Scientist: The target is the archaeal DNA/RNA-binding protein Alba: MSAQPSSIYIGKKPLLNYVLAAMINFNSGVDTVILKARGNMIGKAVDVARMVIERMLNTVKIEDIKIDSEFIEQEGGGKRRVSTIEITLKHELA

The starting nanobody, numbered sequentially along its chain, is: QVQLVESGGGLVQAGGSLRLSCTASGYIRGIDVWAWYRQAPGKERELVAAIFRDGDTSYADSVKGRFTISRDNTKNTVSLQMDSLKPEDTAVYYCNAFNASRRRGRIGGFWGQGTQVTVSS

The two are predicted to dock like this:
Amino acid sequence: MSAQPSSIYIGKKPLLNYVLAAMINFNSGVDTVILKARGNMIGKAVDVARMVIERMLNTVKIEDIKIDSEFIEQEGGGKRRVSTIEITLKHELA
Amino acid sequence: QVQLVESGGGLVQAGGSLRLSCTASGYIRGIDVWAWYRQAPGKERELVAAIFRDGDTSYADSVKGRFTISRDNTKNTVSLQMDSLKPEDTAVYYCNAFNASRRRGRIGGFWGQGTQVTVSS
Repeated sequence: MSAQPSSIYIGKKPLLNYVLAAMINFNSGVDTVILKARGNMIGKAVDVARMVIERMLNTVKIEDIKIDSEFIEQEGGGKRRVSTIEITLKHELA
Repeated sequence: QVQLVESGGGLVQAGGSLRLSCTASGYIRGIDVWAWYRQAPGKERELVAAIFRDGDTSYADSVKGRFTISRDNTKNTVSLQMDSLKPEDTAVYYCNAFNASRRRGRIGGFWGQGTQVTVSS
């Protein structure tokens, strides 16, 4: 089978860190990178995806976007639902 | 085939300055993104500064106002001017470059071997 996808979890580091991480993954021979985020990091994941595409002259495309939710445990018991996103980026050969 | 060659590292006293340079060898159509990373002993490699083909730049908070990244597209060279150096800036500095315009292959990303910067108090 071809190269395995690589996942990048979007957090509090500067936006450009995640953009460059995606580019480093593509350079290592991976043709697919998945940006994963939840809650208030979802907008940042979208920004990372767009910036990768814009800065890489559209040789990378968004292959898929998966929106879902998951439960996380709250203090004192119980669960809270948070939104999640997975943005799949694919390096396309023209 | 393409190699990045770094220069300008060394030992400097706190408050001093250094200018790092990195040149891409071989013929290439130009670099879309240049970046400098650094890694201190026992720490993760961190982004210091990046500069895009259109001139946009980004800096780590720890170096803003002290470091300046610049590029010369005709010479395929990136530089990092480091002023007001602190002992905390001591690290191996790595040059990184990407050429993303190739249509038939992988994105062309390159790393230098690193150059030591040591800032003494």

Colleague: All structures and binding outcomes here are predictions from modeled interfaces, not measurements.

Scientist: What does F52Y do in the binder's CDR2?

Colleague: It is expected to reduce affinity. F52 rests against target L16 and R55, while the variant has no reliable placement. The added hydroxyl may be poorly tolerated beside that leucine.

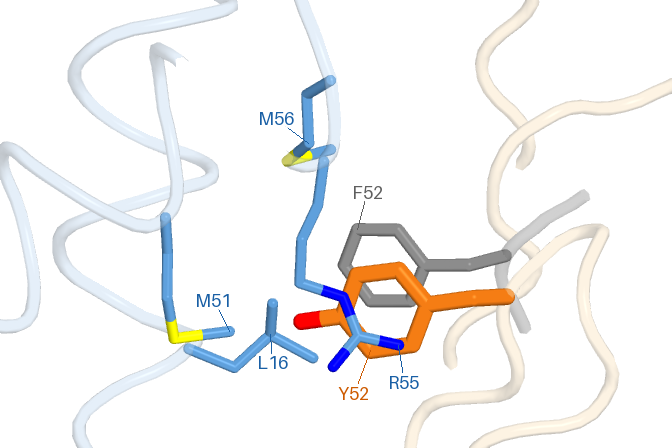
F52Y is shown with the old side chain gray, the new one orange, and target L16, M51, R55 and M56 blue. Each close-up shows one of several predicted models, with close polar atoms joined by dashes; the description keeps to bonds found in a majority of the models.

Scientist: And R103I/R106K/G108P in CDR3?

Colleague: Predicted binding is reduced. R103 and G108 only graze target A94 and N27, respectively, and R106 has no steady partner. The variant's binding geometry is uncertain, so contacts cannot explain the loss.

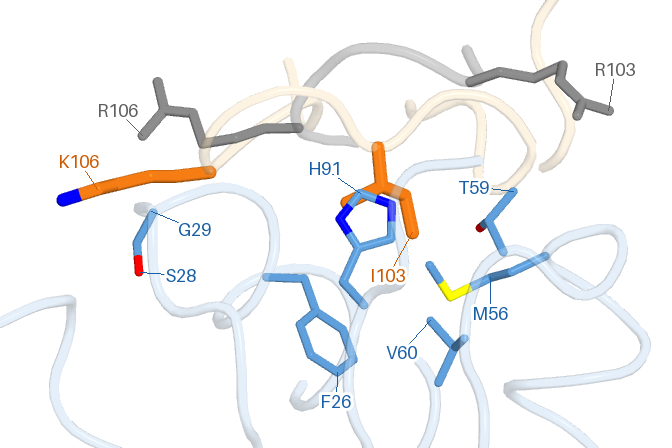
R103I and R106K are overlaid on the earlier pose, near target F26, M56, T59 and H91.

Scientist: What about R106Y alone?

Colleague: The calculation favors it, and it becomes the baseline. Unlike the arginine, Y106 brushes target L57. Binder R102 also gains contact with target N58, and binder I107 with target L57, so the benefit may come from repositioning the loop.

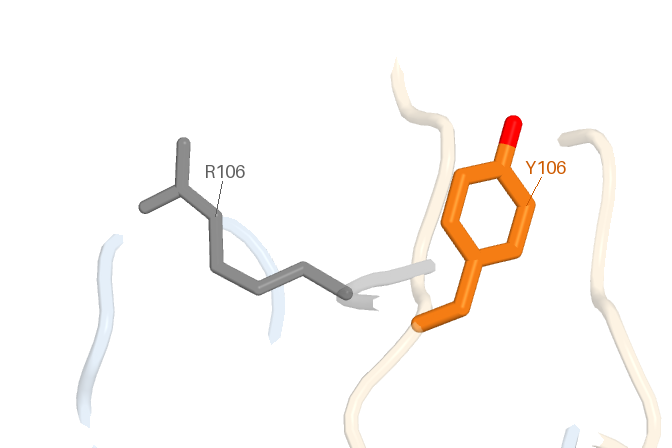
R106Y is shown with the old binder laid onto the new pose.

Scientist: How does F52Q/A100E/I107L fare?

Colleague: It is computed to be strongly unfavorable, with no dependable pose. In the baseline, F52 meets target L16, M51, R55 and M56, A100 skims target M56 and L57, and I107 nestles against target F26, N27, L57 and H91. Bringing polarity and charge to this largely hydrophobic surface may be costly, though no swap is isolated.

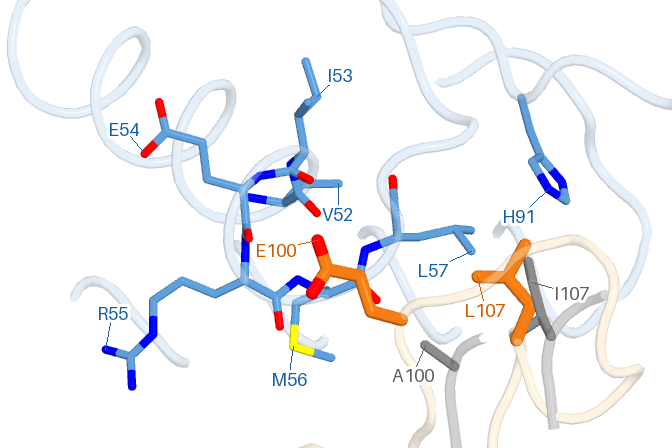
I107L and A100E are overlaid on the earlier pose, near target R55, M56, L57 and H91.

Scientist: What happens with D56E/F98H/G105N/G109V?

Colleague: Predicted binding is improved, and all four carry forward. E56 keeps the salt bridge to target R55. H98 retains target L20 but trades M23, I24 and N27 for M56. Where G105 made only glancing contact, N105 hydrogen-bonds to target T59 and the E92 backbone and lies against L93 and A94. V109 replaces a backbone hydrogen bond to target N27 with packing. The new polar bonds plausibly help, but the credit belongs to the set.

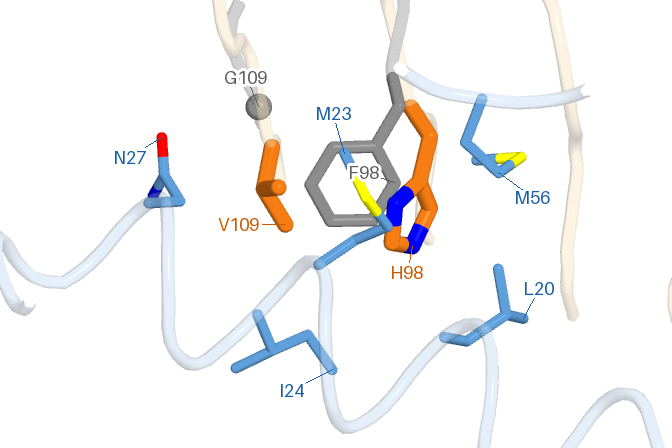
F98H and G109V appear with target L20, M23, I24, N27 and M56.

Scientist: And D54Y/N105W?

Colleague: This variant is less likely to bind, by the model. Y54 gives up the salt bridge to target R55 and finds no stable replacement. W105 leans on target L93 but loses the hydrogen bonds to T59 and E92. Aromatic bulk seems a poor substitute for matched polar groups.

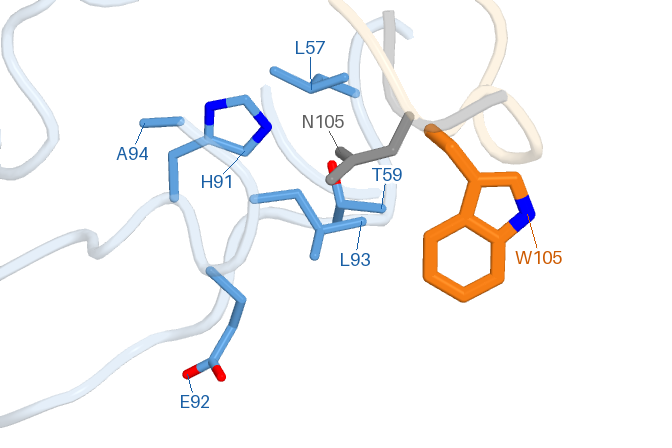
N105W appears with target T59, H91, E92 and L93.

Scientist: What of A50F/F52Y/A100G?

Colleague: The calculation strongly disfavors it and cannot place it confidently. A50 and F52 both contact target L16, so a ring at 50 may crowd that spot, while G100 removes a methyl near target M56 and L57. F52Y is also unfavorable alone in the starting design.

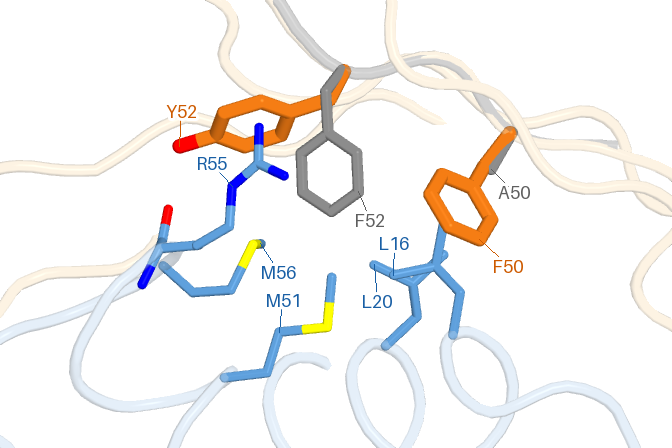
F52Y and A50F are overlaid on the earlier pose, near target L16, L20, M51 and R55.

Scientist: How about A50K/D54E/Y59D/V109R?

Colleague: Predicted binding falls sharply, and no trustworthy pose emerges. Charges replace A50 beside target L16, Y59 near target P14, and V109 against target N27, while E54 lengthens a partner of target R55. Burying lysine beside leucine is one possible cost.

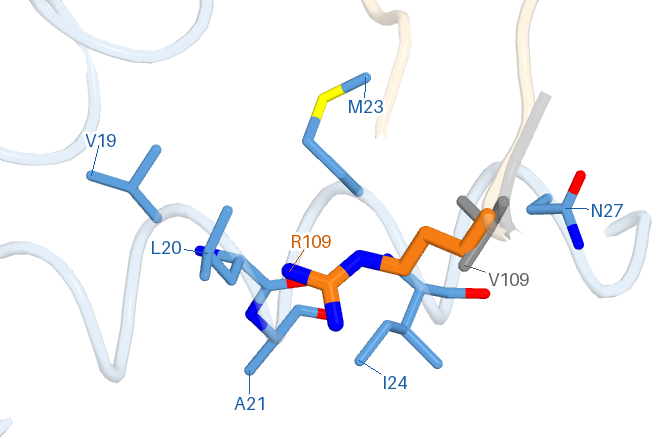
V109R is overlaid on the earlier pose, near target L20, M23, I24 and N27.

Scientist: What does A35V do in CDR1?

Colleague: It is computed to be unfavorable. Valine presses against target L20, which alanine hardly reaches, but the pose shifts. Binder H98 gains target I24, yet binder V33 and H98 lose target M56, and binder F52 loses target M51. The extra bulk apparently displaces neighboring contacts.

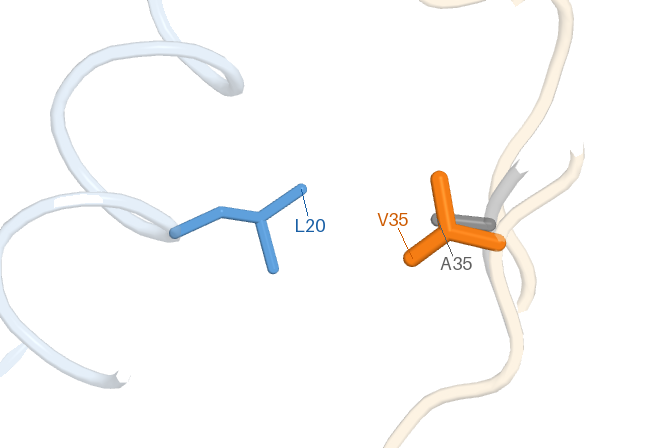
A35V appears beside target L20.

Scientist: And A100M/R102H/Y106I/V109S?

Colleague: That set is expected to reduce affinity greatly. It replaces R102, which hydrogen-bonds to the backbone of target E54, and alters light contacts around target L57 and packing at N27. With the variant's placement uncertain, the cause stays unresolved.

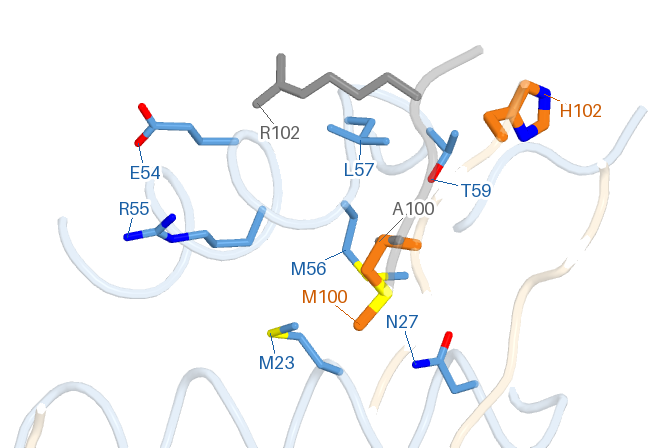
A100M and R102H appear with target E54, R55, M56 and L57.

Scientist: What comes of V33I/D54E/S58D/V109P?

Colleague: It is far less likely to bind, by the model. I33 keeps target L20 and M56, and E54 keeps the bridge to target R55. D58 adds hydrogen bonds to the target's L15 and L16 backbone, and P109 adds target I24. Elsewhere contacts come and go, with binder L47, N105 and I107 losing target L20, L93 and F26, respectively. This mixed picture does not readily explain so large a drop.

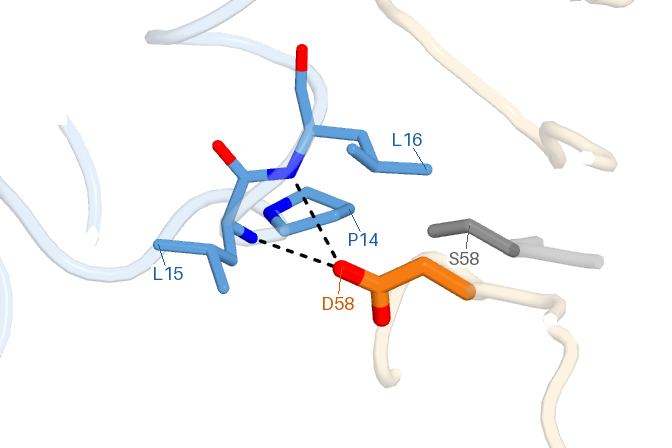
S58D appears with target P14, L15 and L16.

Scientist: How does D32N/F52W/A100T compare?

Colleague: It is expected to enhance affinity and becomes the baseline. W52 holds target L16, M51 and R55 and also reaches M56. T100 turns a faint contact into a hydrogen bond with the backbone of target M56, and N32 grazes target R55 and M56, where D32 had no steady partner. A broader ring and a small hydrogen-bond donor may suit this patch, though their effects are not separated.

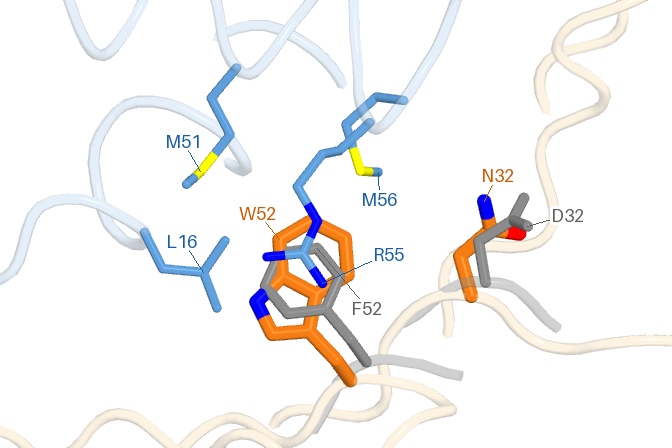
F52W and D32N appear with target L16, M51, R55 and M56.

Scientist: And Y59L/H98F/N105I/V109Q?

Colleague: Predicted binding is greatly reduced. F98 adds target M23, but I105 cannot make asparagine's hydrogen bonds to target T59, H91 and the E92 backbone. L59 loses a slight touch on target P14, and Q109 holds target N27 more loosely than valine. Losing the polar anchor may be a major cost.

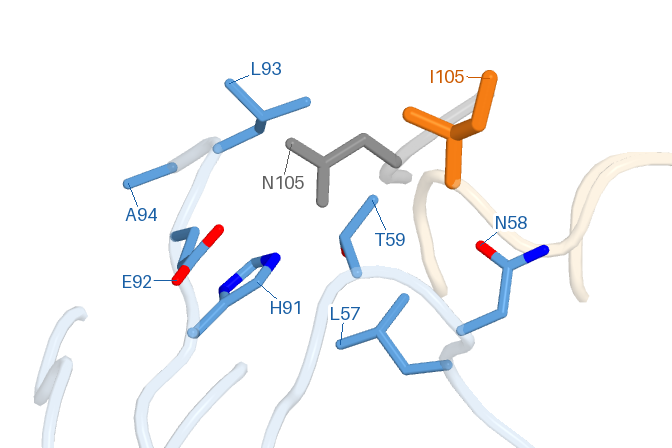
N105I appears with target L57, T59, H91 and E92.

Scientist: What about V33L/N105R/I107T/V109N?

Colleague: The calculation heavily disfavors it. L33 preserves contact with target L20 and M56, and N109 adds a backbone hydrogen bond to target N27. However, R105 forfeits the asparagine's hydrogen bonds, and T107 leaves the target patch of M23, F26, N27, L57 and H91 that isoleucine covers. Together these losses probably loosen CDR3's grip.

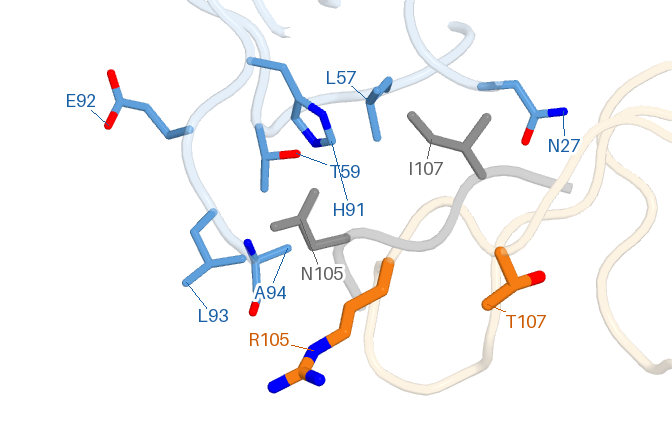
N105R and I107T appear with target N27, L57, T59, H91 and E92.

Scientist: How does Y59N/H98R do?

Colleague: It is computed to be highly unfavorable, without a well-defined pose. Y59 only skirts target P14, whereas H98 sits against target L20 and M56. A long, charged arginine may fit badly there, although either swap could contribute.

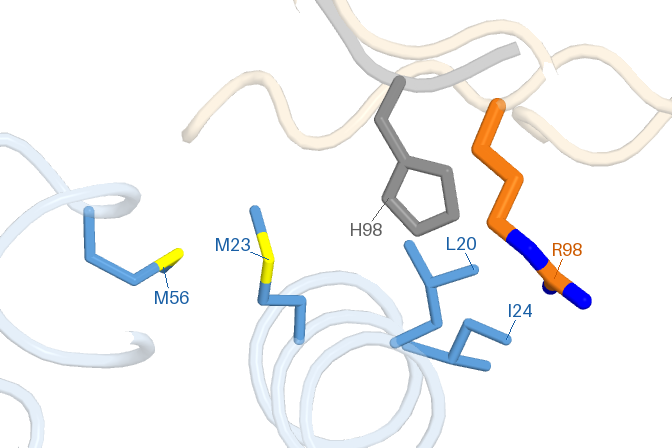
H98R appears with target L20, M23, I24 and M56.

Scientist: And G30N/T57A, in CDR1 and CDR2?

Colleague: The variant is more likely to bind, by the model, so both swaps are kept. Neither position steadily contacts the target before or after. Binder R102 gains packing against target N58, but direct contacts at the swapped sites offer no explanation.

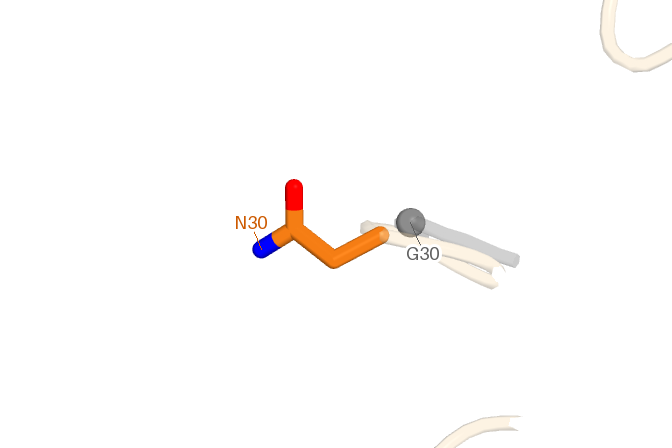
G30N is shown with no target residue close enough to draw.

Scientist: What does I28T/R103A do?

Colleague: Predicted binding is essentially unchanged, and the baseline stays. These CDR1 and CDR3 positions lack lasting target contacts in either form, which may explain the tolerance, although binder T100 loses its packing against target L57.

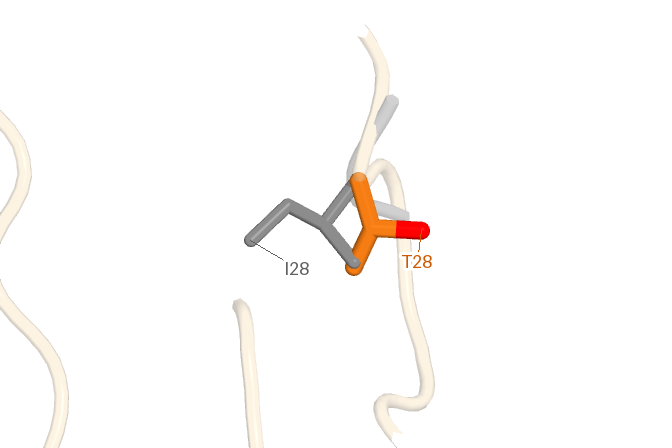
I28T is shown with no target residue close enough to draw.

Scientist: Which design is best overall?

Colleague: It carries G30N/D32N/F52W/D56E/T57A/F98H/A100T/G105N/R106Y/G109V, with a confidently modeled interface and predicted binding far better than at the start: QVQLVESGGGLVQAGGSLRLSCTASGYIRNINVWAWYRQAPGKERELVAAIWRDGEASYADSVKGRFTISRDNTKNTVSLQMDSLKPEDTAVYYCNAHNTSRRRNYIGVFWGQGTQVTVSS

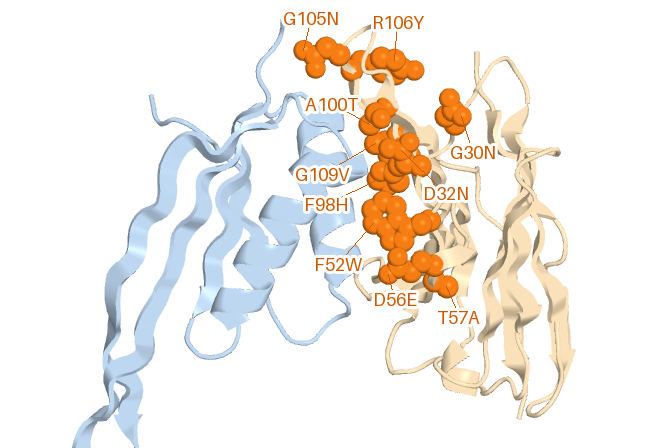
The final complex shows the target pale blue, the binder pale orange, and side chains that differ from the start as orange spheres.

Scientist: So what does this target want from a binder?

Colleague: The predictions favor hydrophobic coverage of its helices, edged with polar partners. Binder W52 spreads a broad ring over target L16, M51, R55 and M56, and binder I107 supplies a branched hydrocarbon for target M23, F26 and L57. Binder V33 and H98 cover target L20 and M56, while binder V109 and W111 meet target N27 and I24. Around that core, the calculation favors acids at binder 54 and 56 for target R55, a compact threonine at binder 100 beside target L57, and asparagine at binder 105 to hydrogen-bond with target T59, H91 and the E92 backbone.

In the binder, the predictions argue most directly against tyrosine at 52 and valine at 35. From combined swaps, and so less certainly, they also disfavor bulk at 50, charge at 50, 98 or 100, and replacing N105 or I107.